Target, a DUF6598 domain-containing protein from Panicum miliaceum (possibly a single domain of it): MDVGLMYSVIKRTTSVSRLSKVDLIFAYVKKALEGTIEIRVLSGPDAFYGNISACTTEVPSHILLYDSDVHGANTLGNDRVIQLLRRVVAVSVDQMLIFHINARNSDQDANINHYICDFTPLMKGSDKLEITCGVYKLQIKVTWSTLLLK

Starting design, an 83-residue minibinder: NGEPIDVILVRMTVKARSKEITEEDVLENIAKNLKKYKKMMGPSDKLIERLYNALKGEVEETVKVLKKPGVDELRTSVFVPVN

Predicted complex (target, then binder):
């Protein structure tokens, strides 16, 4: 039952045209749960300056969730939720979701404050963590469920 | 209230070779990639369709970002059920 299926099977494909190159990496994720991510600025400037990415313990390839240098630092709304590029991830029950947070205290600050944290998937419900990264106090919330698939 | 299920997670990396990059061009490259994957792994046509639709959902924003000055590459991920 567990032989070979407990490991990610990674396959790679590439296609190149005059305008773009597209690489796909396919990983088999056994017993996946769905995590929905929300990151809120509890304290700090009215925009998040920096980047946020995620990976898992088995698939260490990072997924970019936010980067102010790429998308511009959007002013936070009244709810102070960071507008992530991607809010939904799939994580094996046997793995952890790992966040890498890099924050600058202001748009012009060359110093980067680093924070790394992890979440263990749950079958349902939410888990959250308050962290400090430079001038920012952030709430990271992950809501877990079994995958609702069509 | 279900059980955890097996999924295919796909990391897509798109590199702009020209600022004239279009959604149509990226979609064609995705289709070619999935044809190669189908030849390698022999997945069902249904799984290929789910993979294509999930990746297509990322294309509009990806192309928009890649047209910005100083941005020539973007990574994103999707996942779909195996069955």
């Amino acid at each position: 039952m567990d032989v070979g299926l407990m490991y990610s099977v990674i396959k790679r494909t590439t296609s190149v045209s005059r305008l773009s190159k597209v690489d796909l990496i396919f990983a088999y994720v056994k017993k996946a749960l769905e995590g929905t991510i929300e990151i809120r600025v509890l304290s700090g400037p009215d925009a998040f300056y920096g980047n946020i990415s995620a990976c898992t313990t088995e698939v260490p390839s990072h997924i970019l969730l936010y980067d102010s240098d790429v998308h511009g630092a959007n002013t936070l709304g009244n709810d102070r939720v960071i507008q992530l590029l991607r809010r939904v991830v799939a994580v094996s029950v046997d793995q952890m979701l790992i966040f890498h947070i890099n924050a600058r205290n202001s748009d012009q600050d060359a110093n980067i404050n680093h924070y790394i944290c992890d979440f263990t998937p749950l079958m349902k419900g939410s888990d959250k963590l308050e962290i400090t990264c430079g001038v920012y106090k952030l709430q990271i919330k992950v809501t877990w469920s079994t995958l609702l698939l069509k | 209230n279900g059980e955890p299920i097996d999924v295919i997670l796909v990391r897509m990396t798109v590199k702009a070779r020209s600022k004239e990059i279009t959604e149509e061009d990226v979609l064609e490259n995705i289709a070619k990639n999935l044809k190669k994957y189908k030849k390698m792994m022999g997945p069902s046509d249904k799984l290929i369709e789910r993979l294509y639709n999930a990746l297509k959902g990322e294309v509009e924003e990806t192309v928009k970002v890649l047209k910005k000055p100083g941005v020539d590459e973007l990574r994103t991920s999707v996942f779909v059920p195996v069955n």

The site centres on the target strand running from Ser20 to Val29. The binder's first strand pairs with it through backbone hydrogen bonds. The binder's first helix lies against target residues 11 to 26, while its second helix and second strand face the region around target Ile63, His71 and Arg86. All structures and binding effects described here are computed by a prediction model, and none is measured.

Each step makes a change to the best design so far, the incumbent, and is compared with it. Changes always refer to binder residues.

In terms of predicted binding, Asp25→Ser is neither a gain nor a loss. From the first helix, Asp25 hydrogen-bonds to target Ser17 and Ser20 and rests against Leu19. Serine keeps only the Leu19 contact, and binder Ser18 also loses its hold on that leucine. The aspartate's hydrogen bonds appear dispensable, but the starting design remains the incumbent.

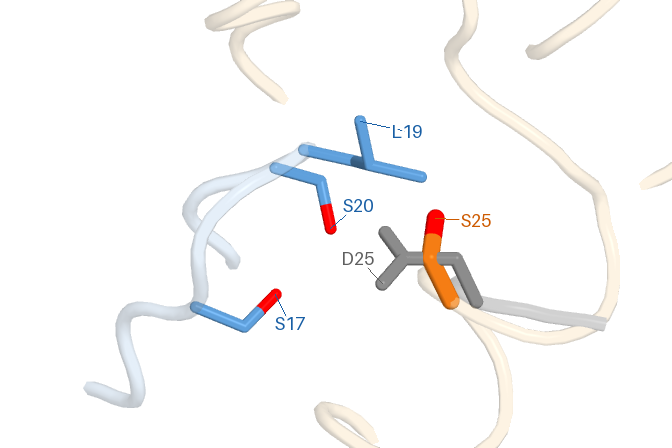
Asp25→Ser beside target Ser17, Leu19 and Ser20, with the old side chain gray, the new one orange and target residues blue. These views use one predicted model apiece and draw its polar contacts as dashes; the text goes by what most predictions agree on, which may be fewer bonds.

In the Arg11→Ile variant, the modelled hold on the target is stronger. This first-strand position keeps its backbone bond to target Ile25. The arginine packs against Ile25 and Ser61 and hydrogen-bonds to the serine, whereas isoleucine packs against Ser61 and Ile63. A branched, nonpolar side chain probably suits both the strand and this largely hydrophobic patch better than a long, charged one. The change is carried forward.

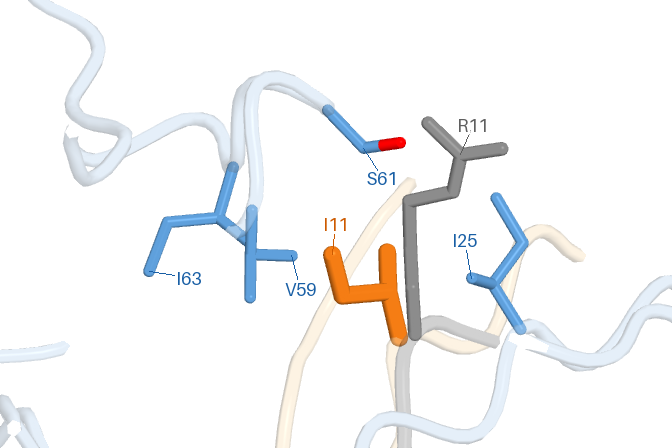
Arg11→Ile with target Ile25, Val59, Ser61 and Ile63.

For binding to the target, Asp6→Arg is predicted to be severely detrimental. In the loop before the first strand, Asp6 contacts target Tyr28 and Lys30 and hydrogen-bonds to the backbone of Lys31. Arginine keeps its packing and hydrogen bond with Tyr28 but loses both lysines, and binder Val82 comes away from Tyr28. Reversing the charge beside these positive residues is a likely cause, along with the lost bond to the backbone. Asp6 stays.

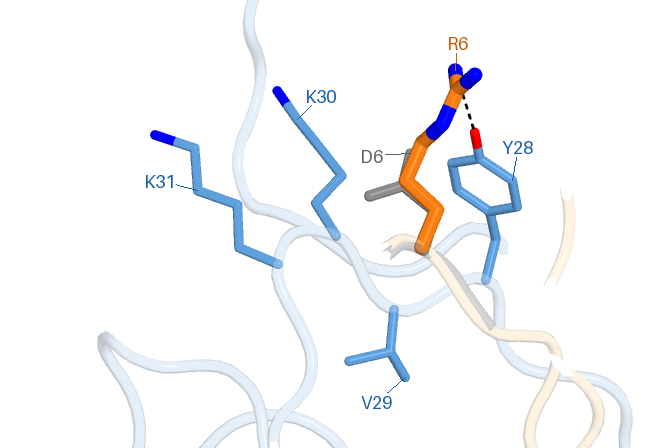
Asp6→Arg with target Tyr28, Val29, Lys30 and Lys31.

Leu74→Ile does essentially nothing to computed binding. On the second strand, leucine only grazes target Val70, and isoleucine only grazes His71. Rearranging a side chain of the same size leaves the contact marginal, and the incumbent stands.

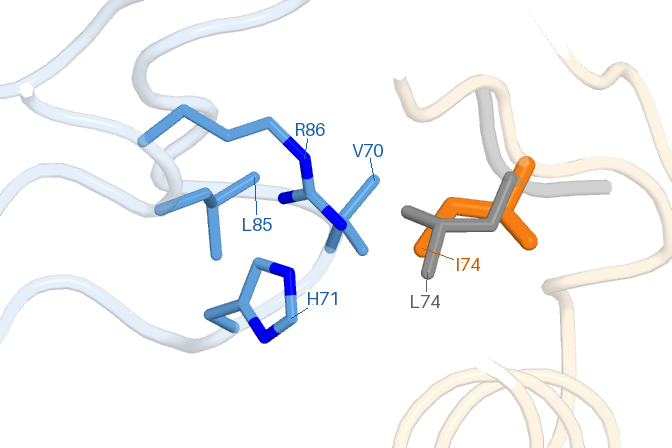
Leu74→Ile with target Val70, His71, Leu85 and Arg86.

With Arg17→Met in place, the target is expected to be engaged about as well as by the incumbent. Arg17, just past the first strand, lies along target residues 16 to 20 and hydrogen-bonds to the Ser17 backbone. Methionine gives up that bond and the packing with Val16 and Arg18, but still touches Leu19 and Ser20 and keeps the backbone pairing with Leu19. The arginine's extra reach seems to add little, though it is retained.

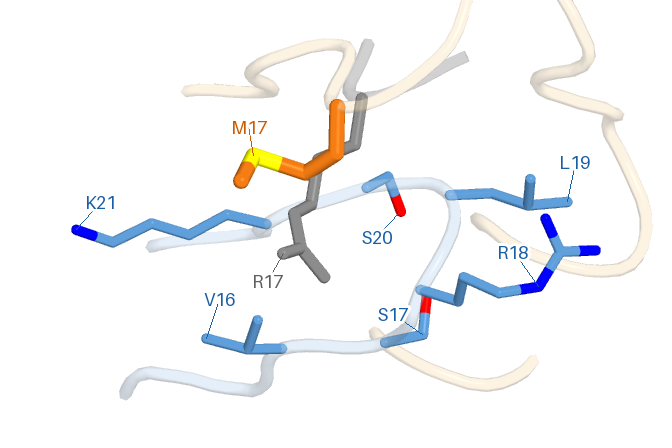
Arg17→Met along target residues Val16 to Lys21.

Leu9→Val comes out level with the incumbent in predicted binding. Both residues bond to the backbone of target Ala27 from the first strand and pack against Val29, but the shorter valine no longer reaches Val59. A smaller hydrophobic residue is apparently enough here. The change is not adopted.

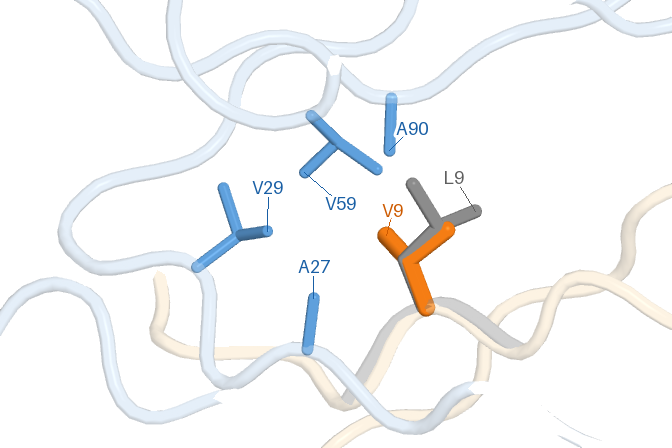
Leu9→Val with target Ala27, Val29, Val59 and Ala90.

In the Glu20→Lys variant, the modelled hold is about the same. The loop glutamate only brushes target Arg18 and Leu19, and lysine only brushes Leu19. So little contact probably explains why the charge can be reversed, even near an arginine. Glu20 remains.

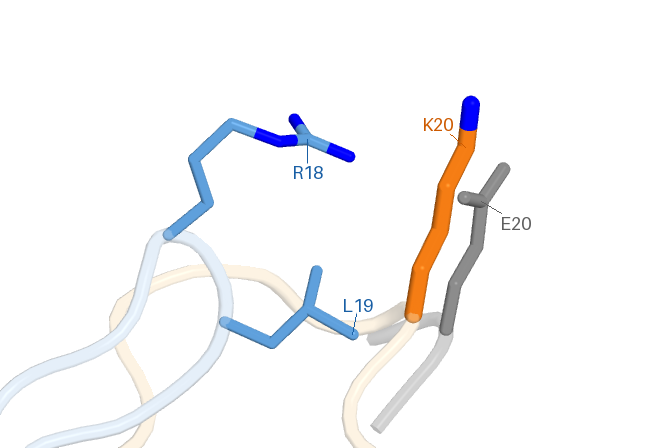
Glu20→Lys near target Arg18 and Leu19.

For predicted binding, Glu3→Lys is neutral. Either side chain makes only glancing contact with target Thr146 from the binder's N-terminal loop. Charge seems unimportant at this fringe of the site, and the incumbent is unchanged.

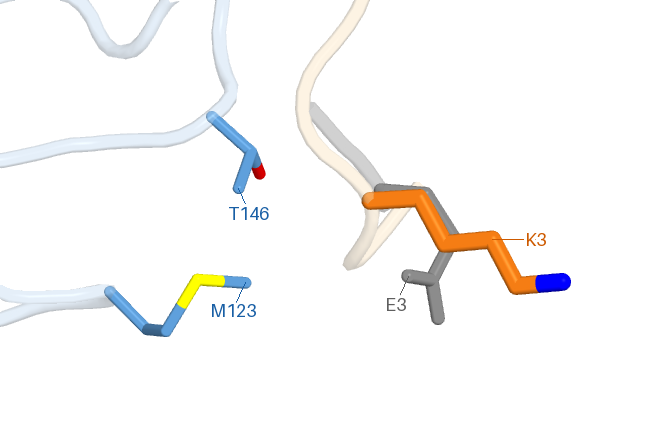
Glu3→Lys near target Met123 and Thr146.

Met12→Leu has essentially no effect on computed binding. The first-strand methionine packs against target Val22 and Leu24, while leucine touches only Leu24. Next door, binder Ile11 picks up a contact with target Ile25. Either nonpolar side chain seems to serve, and Met12 is kept.

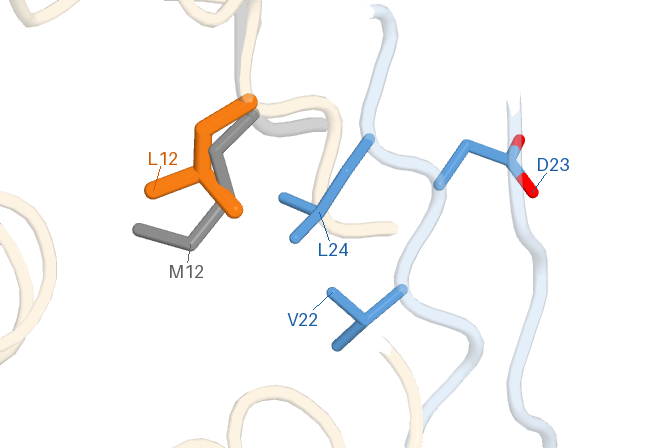
Met12→Leu with target Val22, Asp23 and Leu24.

With Leu55→Ile in place, the model has the target engaged about as well as before. Leu55 packs against target Leu24 from the second helix, and isoleucine hardly reaches it. That contact appears to be a minor one. The leucine stays.

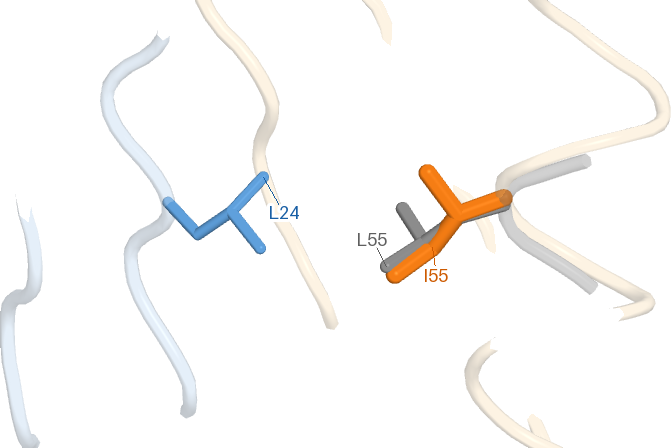
Leu55→Ile beside target Leu24.

In terms of predicted binding, Leu74→Phe is an improvement over the incumbent. Where leucine only skims target Val70, the ring packs against Val70, His71 and Leu85. Binder Pro81 also regains a contact with target Leu149. Since isoleucine made no difference here, the gain probably comes from the size and flat face of the ring, which spans a gap the smaller residues leave open. This variant becomes the incumbent.

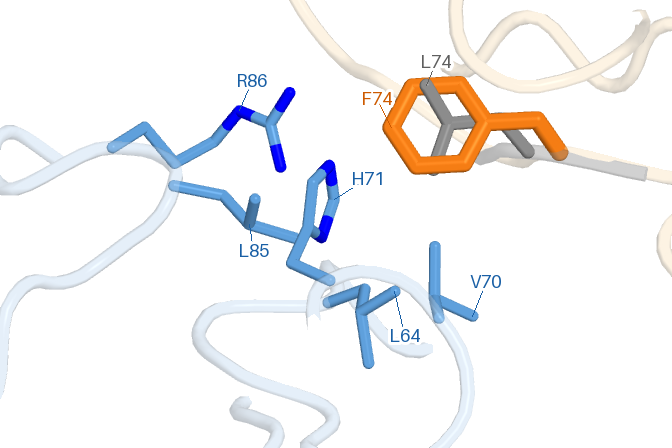
Leu74→Phe with target Leu64, Val70, His71, Leu85 and Arg86.

In the Lys15→Glu variant, the computed hold on the target is about unchanged. This first-strand position meets target Lys21 through a backbone bond, which either residue can make. Glutamate forms no salt bridge with that lysine, and a few contacts lapse elsewhere, including that of binder Phe74 with target His71. Lys15 is retained.

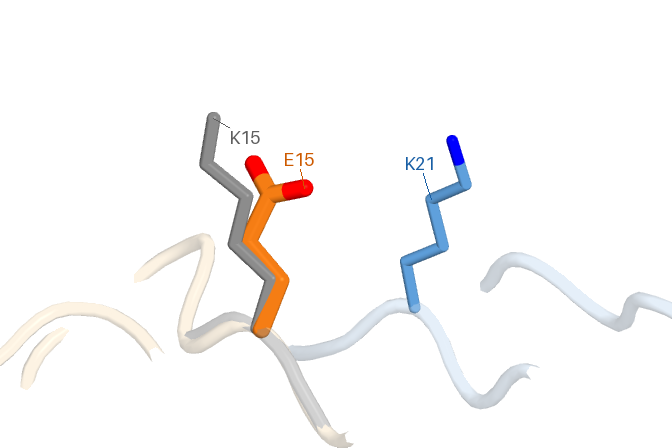
Lys15→Glu opposite target Lys21.

For binding to the target, Ile8→Met is predicted to be neutral. Both side chains pack against target Phe26 and Tyr28 from the first strand, and methionine also touches Ala27. Elsewhere, small gains and losses accompany one another. The aromatic surface seems to accept either hydrophobic residue, and the incumbent stands.

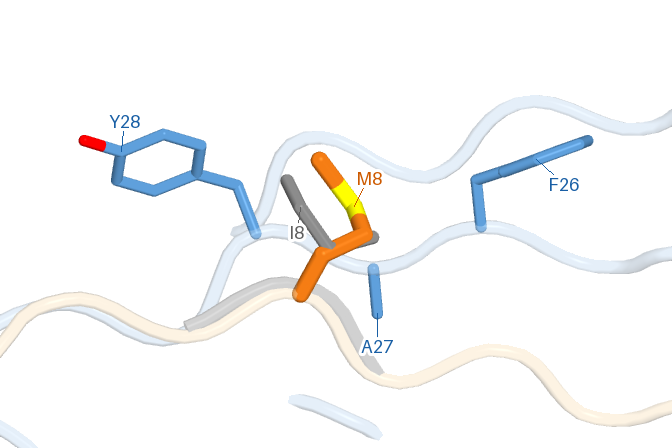
Ile8→Met with target Phe26, Ala27 and Tyr28.

Ser77→Ala leaves modelled binding essentially where it is. Both residues pack against target Ile63 from the second strand, and the alanine variant also shows a hydrogen bond from its backbone to target Arg86. The serine hydroxyl appears unnecessary, but the change is not taken up.

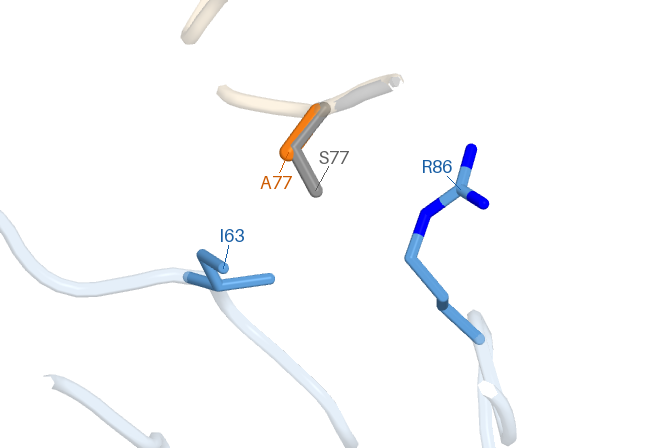
Ser77→Ala with target Ile63 and Arg86.

With Tyr37→Val in place, predicted engagement of the target matches the incumbent's. Valine still reaches target Phe26 from the first helix, although binder Lys36 and Met40 stop packing against target Thr13. The contact with Phe26 does not seem to require a ring. Tyr37 remains.

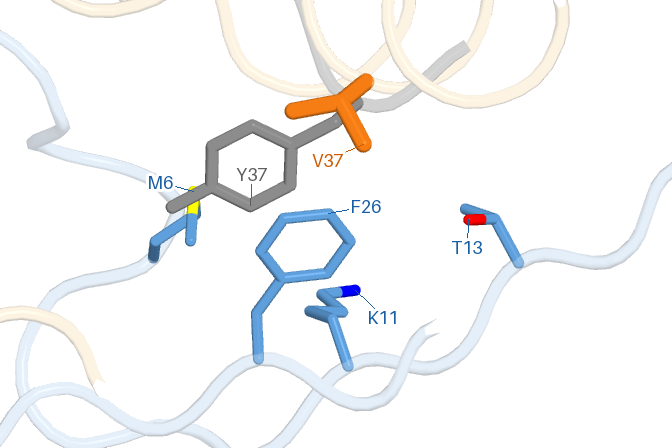
Tyr37→Val with target Met6, Lys11, Thr13 and Phe26.

In terms of predicted binding, Leu9→Lys is a step backward. In the current incumbent, Leu9 packs against target Ala27 and Ile63, and lysine keeps only the backbone bond to Ala27. Binder Phe74 also loses target Val70 and His71, and binder Arg75 loses its bond to the target's His62 backbone. Valine was tolerated here, so the likely problem is a long, charged side chain in nonpolar surroundings. The change is dropped.

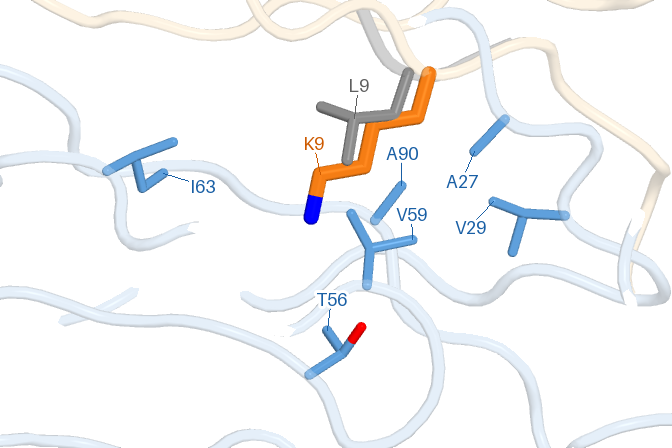
Leu9→Lys with target Ala27, Val29, Thr56, Val59, Ile63 and Ala90.

In the Glu58→Asp variant, the hold on the target is predicted to be stronger. Both acids form a salt bridge from the second helix to target Arg86. Meanwhile, binder Thr76 loses its hydrogen bond to Arg86, and binder Ile8 stops packing against target Tyr28. The shorter side chain may hold the bridge in a better geometry, but the contacts do not explain the gain. The change is carried forward.

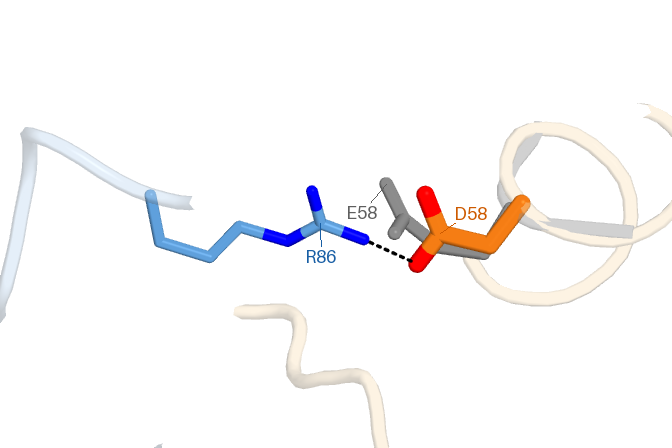
Glu58→Asp beside target Arg86.

For computed binding, Ser18→Asn is neutral. Both loop residues pack against target Leu19 and pair with its backbone, while binder Asn29 loses a bond to the backbone of target Ser20. Either small polar residue seems to fit, and the incumbent stands.

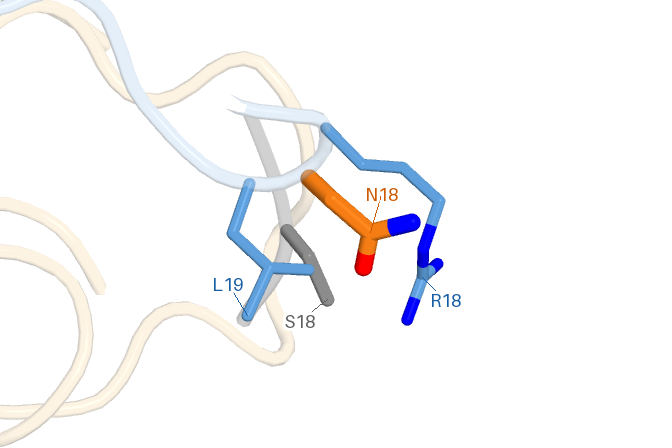
Ser18→Asn with target Arg18 and Leu19.

The best design overall is Arg11→Ile/Leu74→Phe/Glu58→Asp. It is predicted to bind far better than the starting design, and the model is confident in its interface.

Final design: NGEPIDVILVIMTVKARSKEITEEDVLENIAKNLKKYKKMMGPSDKLIERLYNALKGDVEETVKVLKKPGVDEFRTSVFVPVN

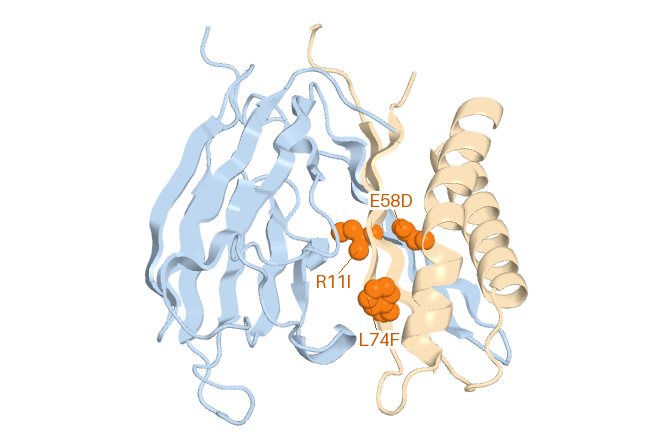
The final complex, with the target pale blue, the binder pale orange and side chains that differ from the start as orange spheres.

The predictions favor a binder whose strand pairs with the target backbone from Lys21 to Val29 and covers the adjoining surface with nonpolar side chains. Binder position 11 does better with isoleucine than arginine near target Ser61 and Ile63. Position 9 takes leucine or valine, and positions 8 and 12 accept the hydrophobic alternatives tried. At position 74, an aromatic ring that reaches target Val70, His71 and Leu85 is preferred to leucine or isoleucine.

Among charged residues, the predictions favor aspartate at binder position 6, beside target Lys30 and Lys31, and aspartate over glutamate at position 58, facing target Arg86, which binder Glu61 also bridges in the final design. Binder Asn29 and Asn33 hydrogen-bond extensively to the target between Thr13 and Val22, but their importance is untested. Charge reversals at binder positions 3, 15 and 20 make little predicted difference, as do the changes tried at 17, 18, 25, 37, 55 and 77. The changes to avoid are lysine in the nonpolar setting of position 9 and, above all, arginine at position 6.